# Antibody Fv design against a Paenibacillus DUF960 domain protein

## The starting design and its interface

The starting design is an antibody Fv set against the C-terminal end and neighbouring strands of a DUF960 domain-containing protein from Paenibacillus. All structures and effects here are predicted, and none rests on a binding measurement.

Target sequence: MSSSFGSKRYVSRGVNKIVSPELQLTLRALVDEQVRNGLEMDYLQIFDLSIGEVHGRKVQKVMHRQEQPVRCKETILPSVRKPVNMTVWVIDSGDYVTMLLPSEY

Starting design: VH: QVQLKESGPGLVAPSQSLSITCTVSGFSDGRYMVHWVRQPPGKGLEWLGMMLGKSGAKYNSALKSRLSISKDNSKSQVFLKMNSLQTDDTAMYYCASKELGLHPAMEYWGQGTSVTVSS VL: DIVMTQSPSSLAMSVGQKVTMNCKSSQSLLEKLLGENVLAWYQQKPGQSPKLLIYFASDRASGVPDRFIGSGSGTDFTLTISSVEAEDLADYFCQQSLSDSITFGGGTKVEIK

Co-folded model of the target and the binder:
């Protein structure tokens, strides 16, 4: 039917309020990249977002991980205006895909 | 109008397995998740577990070795299986649900199905 | 697991009186990103399924009368029925959803004299 994470996309109230549209699109693009590359995808994609520094400037660090099979990839996003510390989930429910906070599940 | 209905065996012998089906209807987007909760006669509520995405679940840590939650999206059904039943597993079993992404509380409840574990 | 403790275990009130019941958690229920305490209250009338009254500690669920008032933060929470009615005879349970192992309080039984 649909490929992994290819169904209709939703964003929770909390993510919409706290995570910039630019960052939301970037996180989704990271999922889509792994799907496009043919990687085996877990239903739960986990984004551990943290604030880092490069040459004294704050940057967004993104730890993109899943549990089965275990995969973990860090990406540094130097152009994100307001870096955040938080965890975001992207869940494939089959008929739809939702980006949300763990506490909203 | 959201509706949940549990369907279970009623009576189960000790050491056997319990299987309960929750049939879900009425969510406008079809975006929901399901909790399982039980209540022994005259006692409080005990959370058993919740469905997570298309293939995952989280479980009550004390019971997780005996529990399995799964779903069939084509039938809008969520299943609870519990192994190695004993008499203290006698309870009313509920499914409870909510729309994804709003708040985490259990907005909608089924009427419950009574399960008695007796020799 | 987060332990949820309710008090009193039971109480009886006349119609029109104020009912207050308490729920304490073993750790803070504040979800800092949302600024919300992840605490719910449920009503269970005799012979019935639980019904959601309050979520996020103070937000009333749809169709819940304004006499039901949730308050508190952190580890200490209160459900108040401002003017109790005969139909409010029920057990009341608090519940945390902050952790991925959800727990309920032991309940408060409210009787109407």
């Amino acid at each position: 039917m649909s490929s992994s994470f290819g169904s209709k996309r939703y964003v929770s109230r909390g993510v919409n309020k706290i995570v910039s549209p630019e960052l939301q699109l970037t996180l989704r693009a990271l999922v889509d990249e792994q799907v496009r590359n043919g990687l085996e995808m877990d239903y739960l994609q986990i984004f551990d977002l943290s604030i880092g520094e490069v040459h004294g400037r704050k940057v967004q660090k993104v730890m993109h991980r899943q549990e089965q099979p275990v995969r973990c990839k860090e990406t540094i996003l130097p152009s994100v205006r307001k870096p955040v510390n938080m965890t975001v989930w992207v869940i494939d429910s089959g008929d739809y895909v939702t980006m949300l906070l763990p506490s909203e599940y | 109008q959201v509706q949940l209905k549990e369907s279970g065996p009623g009576l189960v012998a000790p050491s056997q397995s319990l299987s309960i089906t929750c049939t879900v209807s009425g969510f406008s987007d079809g975006r929901y998740m399901v909790h399982w909760v039980r209540q022994p006669p005259g006692k409080g509520l005990e959370w058993l577990g919740m469905m997570l995405g298309k293939s995952g679940a989280k479980y009550n840590s004390a019971l997780k070795s005996r529990l399995s939650i799964s779903k069939d999206n084509s039938k809008s059904q969520v299943f609870l299986k519990m192994n190695s039943l004993q008499t203290d597993d006698t309870a009313m079993y509920y499914c409870a649900s909510k729309e994804l992404g709003l708040h985490p509380a259990m907005e909608y409840w089924g009427q419950g199905t009574s399960v008695t574990v007796s020799s | 697991d987060i332990v949820m403790t309710q008090s009193p275990s039971s109480l009886a009130m006349s119609v029109g009186q104020k009912v207050t019941m308490n729920c304490k958690s073993s750790q803070s229920l504040l979800e800092k990103l949302l600024g919300e305490n992840v605490l719910a209250w449920y009503q269970q009338k005799p012979g019935q399924s639980p019904k959601l009254l309050i979520y996020f500690a103070s937000d009333r669920a749809s169709g819940v009368p304004d006499r039901f008032i949730g308050s508190g933060s952190g580890t200490d929470f209160t459900l108040t029925i401002s003017s109790v009615e005969a139909e409010d005879l029920a057990d009341y349970f608090c519940q945390q959803s902050l952790s991925d192992s959800i727990t309920f309080g032991g309940g408060t039984k409210v009787e109407i004299k």

Heavy-chain residues carry the prefix H:, light-chain residues L:, and target residues none. Numbering runs sequentially along each chain.

The heavy chain gathers around the target's terminal residue, Y105. H:M33, H:M50, H:L52, H:K98 and H:L100 lie against it, and the backbones of H:M51 and H:G53 hydrogen-bond to it. CDR-H1 meets Y10 and Y96, while H:K54 in CDR-H2 runs along D92, S93 and G94. CDR-H3 reaches R13 and E104, and CDR-L1 covers M86, L101 and S103.

Each mutant is built on and compared with the baseline, meaning the best design so far.

## The heavy-chain loops and L:38

The first mutant combines H:G30Q with H:K54R. H:G30 grazes Y96, while H:K54 pairs its backbone with that of D92, forms a salt bridge to it and rests against S93 and G94. The mutant ranks far worse. No reliable pose emerges, so its contacts cannot be read. Arginine keeps the charge, which suggests trouble with bulk or loop shape, but neither replacement can be singled out.

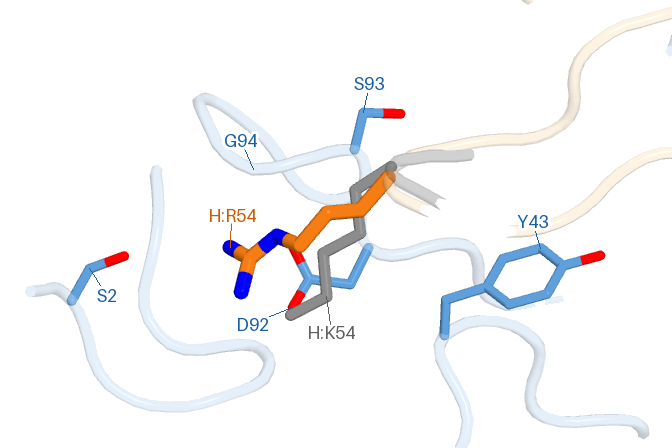
H:K54R beside D92, S93 and G94, with the old side chain gray, the new one orange and target residues blue. Each close-up shows one of several predicted models, with close polar atoms joined by dashes; some don't hold up in repeat predictions, and the text doesn't count them.

H:H103N replaces a CDR-H3 histidine that only brushes E104. Predicted binding is essentially unchanged, and the baseline stays. The asparagine makes no lasting contact, although H:K98 gains a hydrogen bond to the Y105 backbone and H:L100 reaches the target's T98 and L100. The histidine's faint contact seems dispensable.

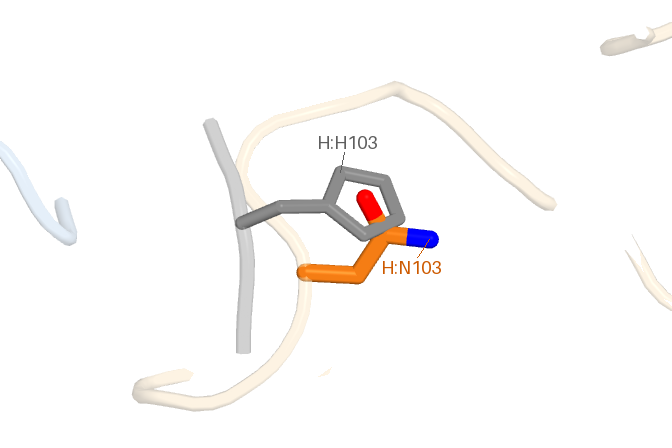
H:H103N, with no target residue near enough to be drawn.

Next come H:M33V and H:M106I. The first methionine lies against Y105, and the second has no stable contact with the target. Together the replacements are predicted to strengthen binding, and both enter the baseline. H:V33 still meets Y105, and H:I106 stays off the target. H:L100 picks up T98, while H:G101 loses its backbone hydrogen bond with R13. A short, rigid valine may seat the tyrosine better than a flexible methionine, though this pair alone cannot establish that.

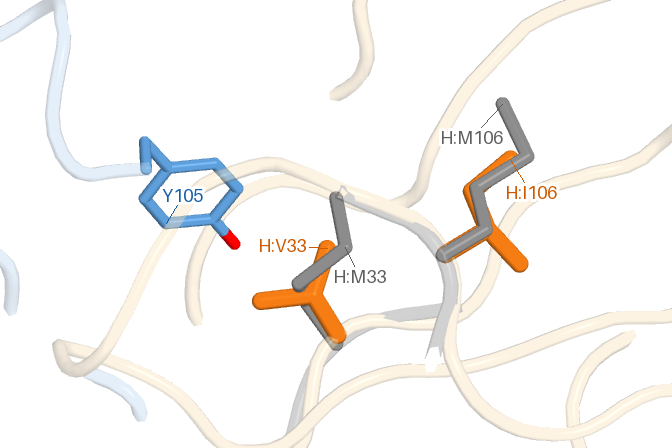
H:M33V and H:M106I, shown with Y105.

H:G101P is paired with L:V38L. The glycine now skims S12, R13 and E104, and the valine has no regular partner on the target. This mutant ranks better and becomes the baseline. H:P101 sits against S12 and T98 and L:L38 lightly touches S103, while H:L100 lets go of Y96 and T98. Proline plausibly stiffens CDR-H3 and adds nonpolar surface, but the leucine may share the credit.

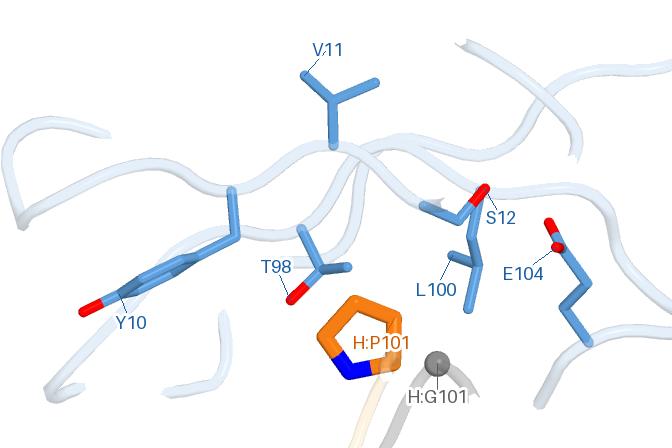
H:G101P near Y10, V11, S12 and T98.

## CDR-H1, CDR-L1 and the neighbouring loops

H:R31S shortens an arginine that lies across Y10 and Y96. The replacement is predicted to weaken binding and is dropped. Serine keeps only Y96, and H:P101 trades T98 for Y10. Arginine's long chain and flat guanidinium group suit aromatic rings, and serine is probably too small to span both.

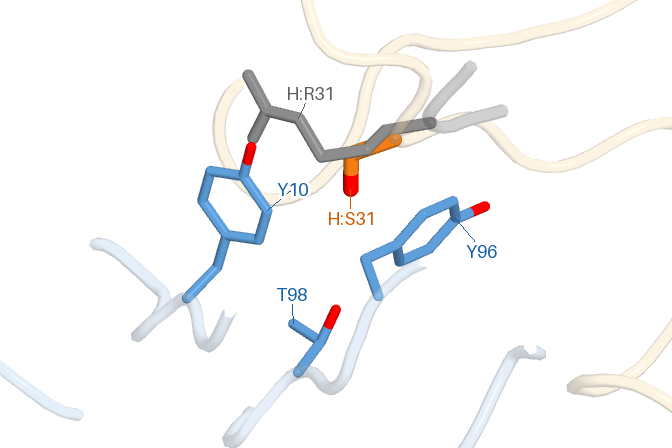
H:R31S with Y10, Y96 and T98.

In the light chain, L:E31V replaces a glutamate resting against S103. The result ranks far below the baseline. Valine loses hold of the target, L:L33 leaves L101, and L:L34 gains G14 and I18. Across the interface, the framework residues H:K71 and H:N73 lose their hydrogen bonds to the S93 backbone. A long polar side chain suits a serine partner, and the distant losses suggest that it helps to position the whole Fv.

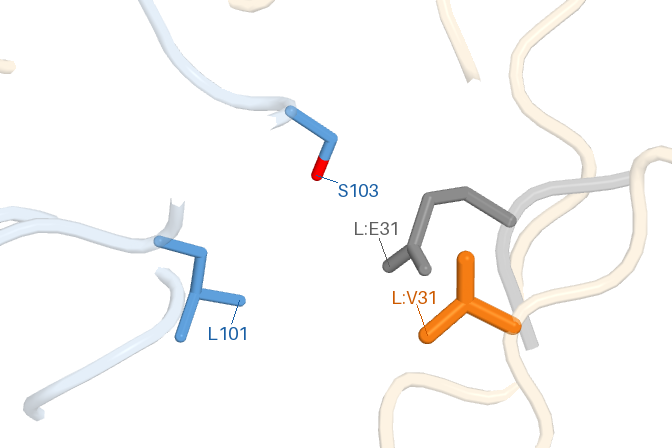
L:E31V next to L101 and S103.

H:V33M with H:P101G restores two starting residues. The valine touches Y105, and the proline touches S12 and T98. The double reversion ranks worse, so the baseline keeps both. Methionine still reaches Y105 and glycine recovers its backbone bond with R13, but H:K98 no longer lies against Y105, nor L:L33 against L101. The recovered bond apparently cannot offset the other changes, whose separate costs are unresolved here.

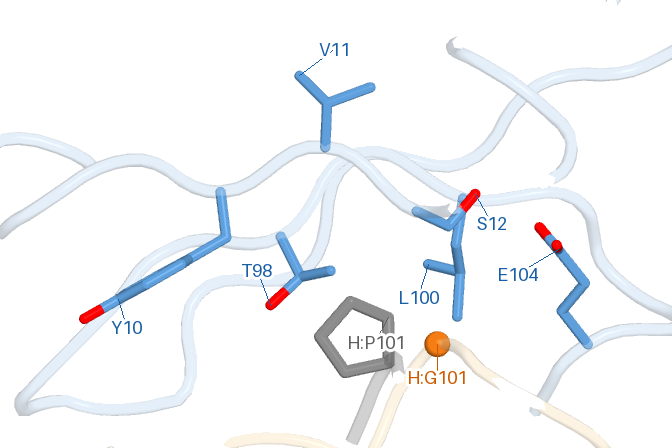
H:P101G with V11, S12, T98 and E104.

Another mutant joins H:Y32K to H:G56L. H:Y32 hydrogen-bonds to Y96 through its backbone, and H:G56 just reaches Y43. A large drop in predicted binding follows, and the mutant is set aside. It has no dependable pose. Losing the aromatic ring could unsettle CDR-H1, or leucine could distort a CDR-H2 turn that needs glycine.

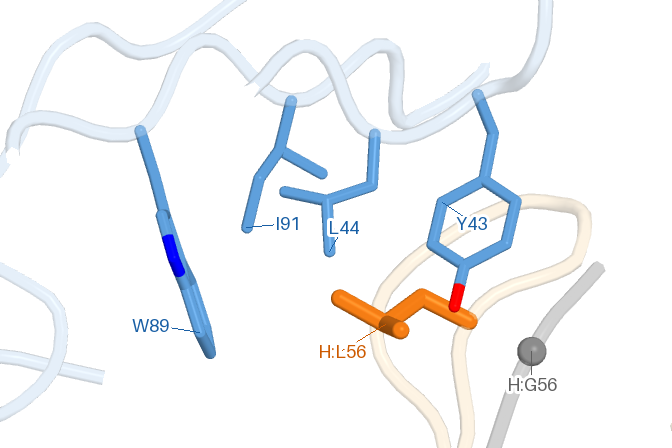
H:G56L laid onto the baseline pose, near Y43, L44, W89 and I91.

H:G30S adds a small side chain where glycine makes glancing contact with Y96. It ranks worse and is not kept. Serine only brushes D95 and Y96, and H:K98 loses its close contact with Y105. Since the mutant containing H:G30Q also fared poorly, the loop may need glycine's backbone freedom here.

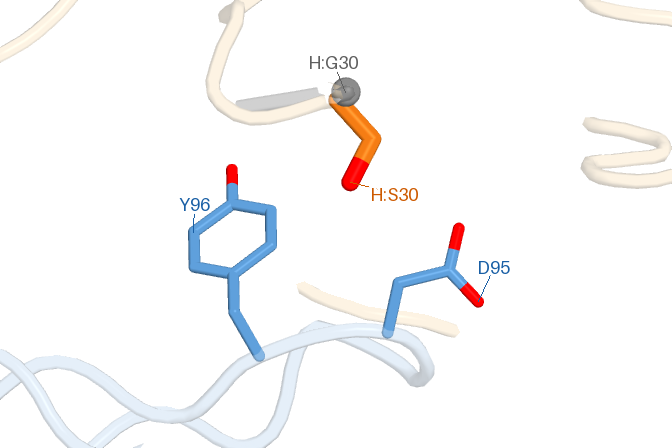
H:G30S beside D95 and Y96.

L:L34T swaps out a leucine that lies against L101 and E104. Binding is predicted to weaken sharply, and the leucine stays. The threonine instead hydrogen-bonds to K17 through its backbone, while L:E31 loses its packing against S103 and L:L33 leaves L101. Leucine's nonpolar reach probably anchors this stretch of CDR-L1, a job the shorter, more polar threonine cannot do.

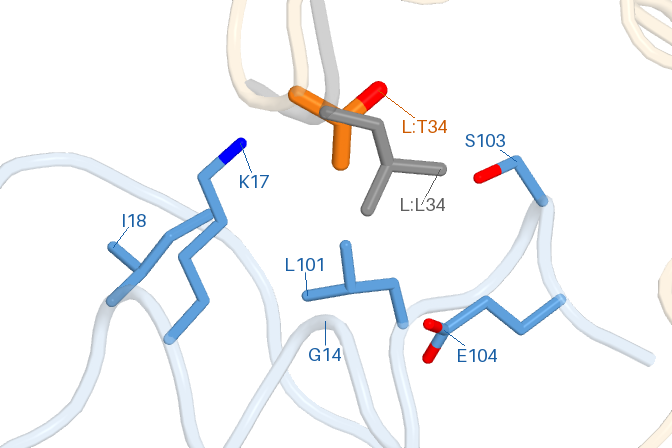
L:L34T among K17, I18, L101, S103 and E104.

## The Y105 and R13 region, with CDR-L1

H:V33M now appears alone, replacing the valine against Y105. The mutant falls below the baseline in rank and is discarded. Methionine keeps touching Y105, but H:K98 loses its packing there. New contacts from H:D29 to K8 and Y10, and from H:P101 to Y10, do not compensate. This isolates a preference for valine over methionine, perhaps because the smaller residue leaves more room around the tyrosine.

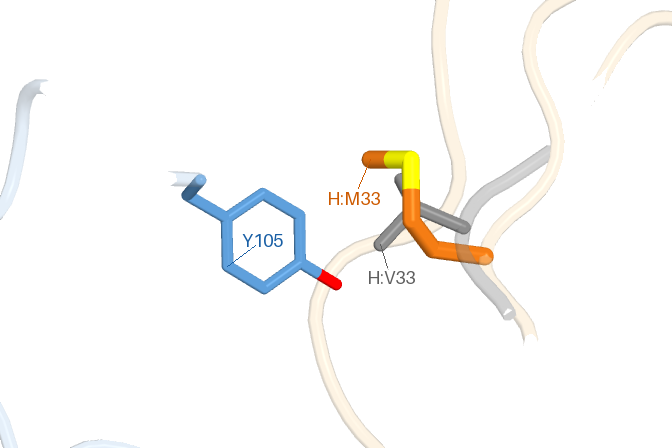
H:V33M next to Y105.

H:L102D puts an acid in place of a CDR-H3 leucine with no persistent target contact. It is predicted to strengthen binding and joins the baseline. The aspartate lies against S12 and R13, forms a salt bridge with R13 and hydrogen-bonds to its backbone. H:L100 also regains Y96, and H:P101 reaches V11. These gains at the start of a target helix appear to outweigh the nearby like charge of E104.

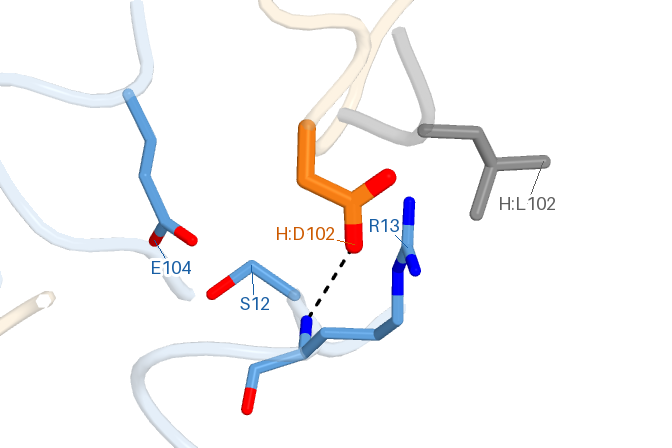
H:L102D with S12, R13 and E104.

H:V33L and L:L33P alter one residue in each chain. The valine meets Y105, and the leucine bridges M86 and L101. The combination ranks worse, leaving the baseline as it is. H:L33 still contacts Y105, but L:P33 keeps only M86, and H:P101 loses V11. Either extra bulk beside the tyrosine or lost cover over L101 could account for the decline.

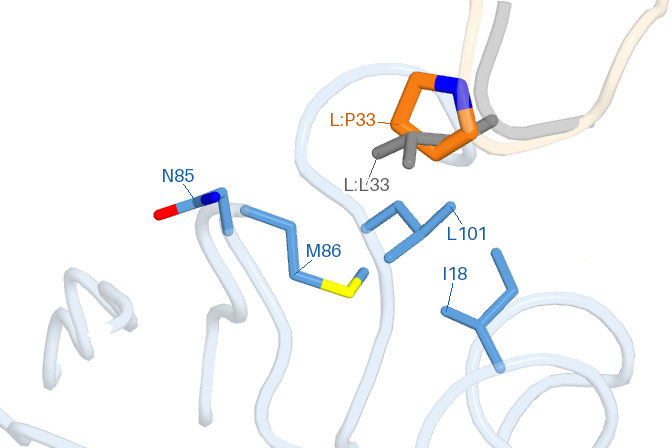
L:L33P near I18, N85, M86 and L101.

## CDR-H2, CDR-H3 and their flanks

H:L52Y and H:G53R enlarge adjacent CDR-H2 residues. The leucine touches Y43 and Y105, and the glycine's backbone hydrogen-bonds to Y105. This mutant ranks far worse and is abandoned. The pose shifts, with H:Y52 keeping only Y105 and H:R53 finding no stable partner. H:M51 loses its bond to Y105 and H:K54 its backbone pairing and packing with D92, although H:P101 gains Y96. The loop probably fits too closely for this much added bulk.

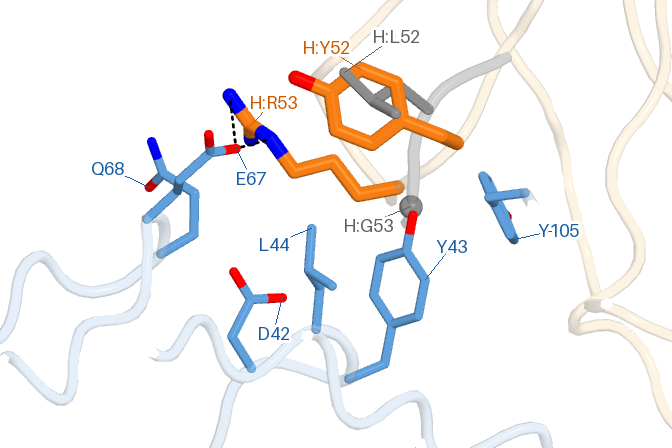
H:G53R and H:L52Y near D42, Y43, L44 and Y105, with the old binder laid onto the new pose.

H:K54Q neutralizes the lysine that has a salt bridge and backbone pairing with D92 and lies along S93 and G94. The two designs rank about level, and the baseline retains lysine. Glutamine preserves the backbone pairing, still rests against S93 and G94, and adds a hydrogen bond to the G94 backbone. The salt bridge thus seems replaceable when the loop keeps its register.

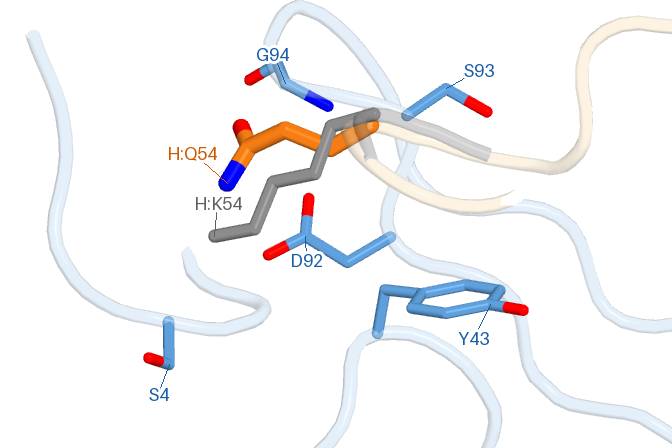
H:K54Q alongside D92, S93 and G94.

H:D102P removes the aspartate that touches S12 and holds R13 by a salt bridge and a hydrogen bond. Weaker binding is predicted, so the aspartate remains. Proline makes no lasting contact, H:L100 loses Y96 and H:P101 loses V11. These are the contacts that arrived with the aspartate, suggesting that it also holds its neighbours in place.

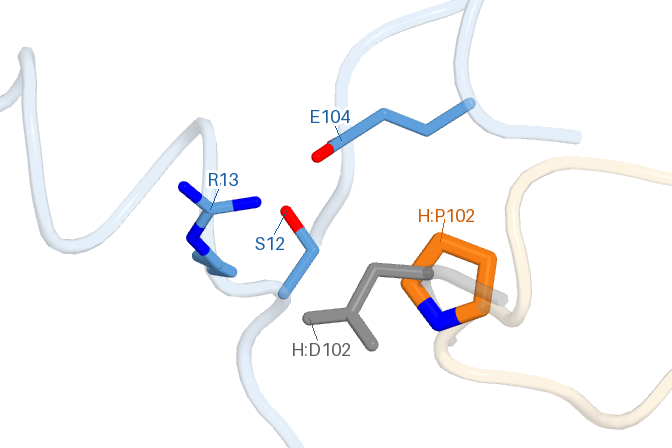
H:D102P with S12, R13 and E104.

H:G56W and L:L33F introduce two aromatic rings. The glycine is in slight contact with Y43, and the leucine lies against M86 and L101. The pair ranks much worse and is not carried forward. Tryptophan settles against Y43, and phenylalanine meets I18, N85 and M86 but not L101. Meanwhile, the H:D102 salt bridge to R13 disappears, as do the hydrogen bonds from H:K71 to S93 and from L:E31 to S103. One or both rings may wedge the Fv away from its polar partners.

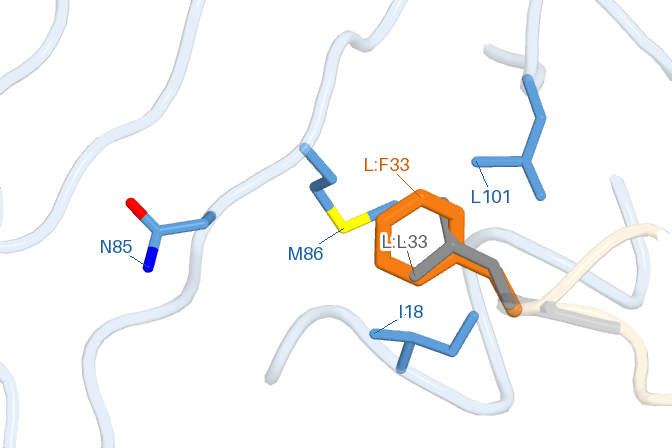
L:L33F among I18, N85, M86 and L101.

H:V33E with H:D102S replaces the valine against Y105 and the aspartate engaging S12 and R13. The mutant is predicted to weaken binding, and the baseline stands. Glutamate touches Y105, but H:K98 and H:L100 lose their packing there, and Y96 passes from H:L100 to H:P101. Serine keeps only S12. Both replacements are plausible causes, since one puts a charge beside the terminal tyrosine and the other gives up R13.

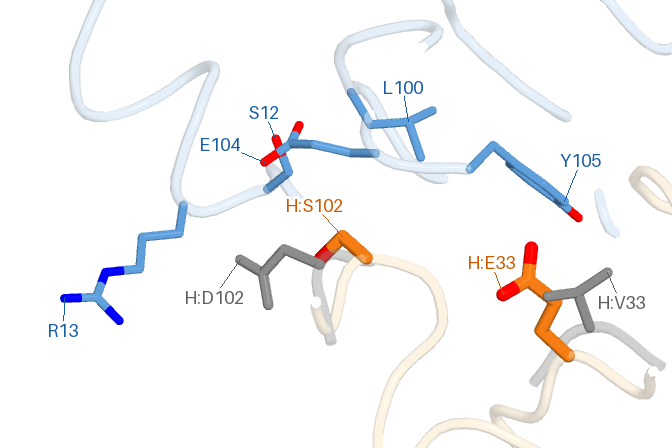
H:D102S and H:V33E with S12, R13, E104 and Y105.

## The resulting design

The best design carries H:M33V, H:G101P, H:L102D, H:M106I and L:V38L. It ranks far better than the start, and its interface is predicted with confidence.

Final design: VH: QVQLKESGPGLVAPSQSLSITCTVSGFSDGRYVVHWVRQPPGKGLEWLGMMLGKSGAKYNSALKSRLSISKDNSKSQVFLKMNSLQTDDTAMYYCASKELPDHPAIEYWGQGTSVTVSS VL: DIVMTQSPSSLAMSVGQKVTMNCKSSQSLLEKLLGENLLAWYQQKPGQSPKLLIYFASDRASGVPDRFIGSGSGTDFTLTISSVEAEDLADYFCQQSLSDSITFGGGTKVEIK

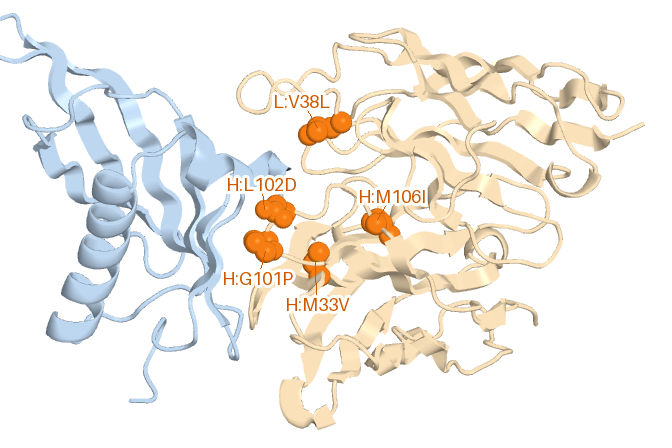
The whole final complex, with the target pale blue, the binder pale orange and side chains that differ from the start as orange spheres.

## What the target wants from a binder

Around Y105, the predictions favor a compact, largely nonpolar cradle of H:V33, H:M50, H:L52 and H:L100, with hydrogen bonds from H:K98 and the CDR-H2 backbone. Valine outranks methionine at H:33, and mutants with leucine or glutamate there also rank lower, though each has a second replacement.

At R13 they favor aspartate in position H:102 over leucine or proline. The adjacent H:P101 fits against V11, S12 and T98, but its benefit is not isolated, and neither is that of H:I106 or L:L38.

Y10 and Y96 are best served in the models by a long side chain such as H:R31, with glycine kept at H:30. Along D92 to G94, backbone pairing appears to matter more than charge, and lysine or glutamine serves at H:54. On the light chain, the preference is for polar L:E31 at S103 and leucines at L:33 and L:34 over M86 and L101.

The predictions argue against trimming H:R31, L:E31 or L:L34 and, from paired replacements only, against adding bulk at H:52, H:53 or H:56. New contacts are a poor trade when they cost the existing hold on Y105, R13 or S103.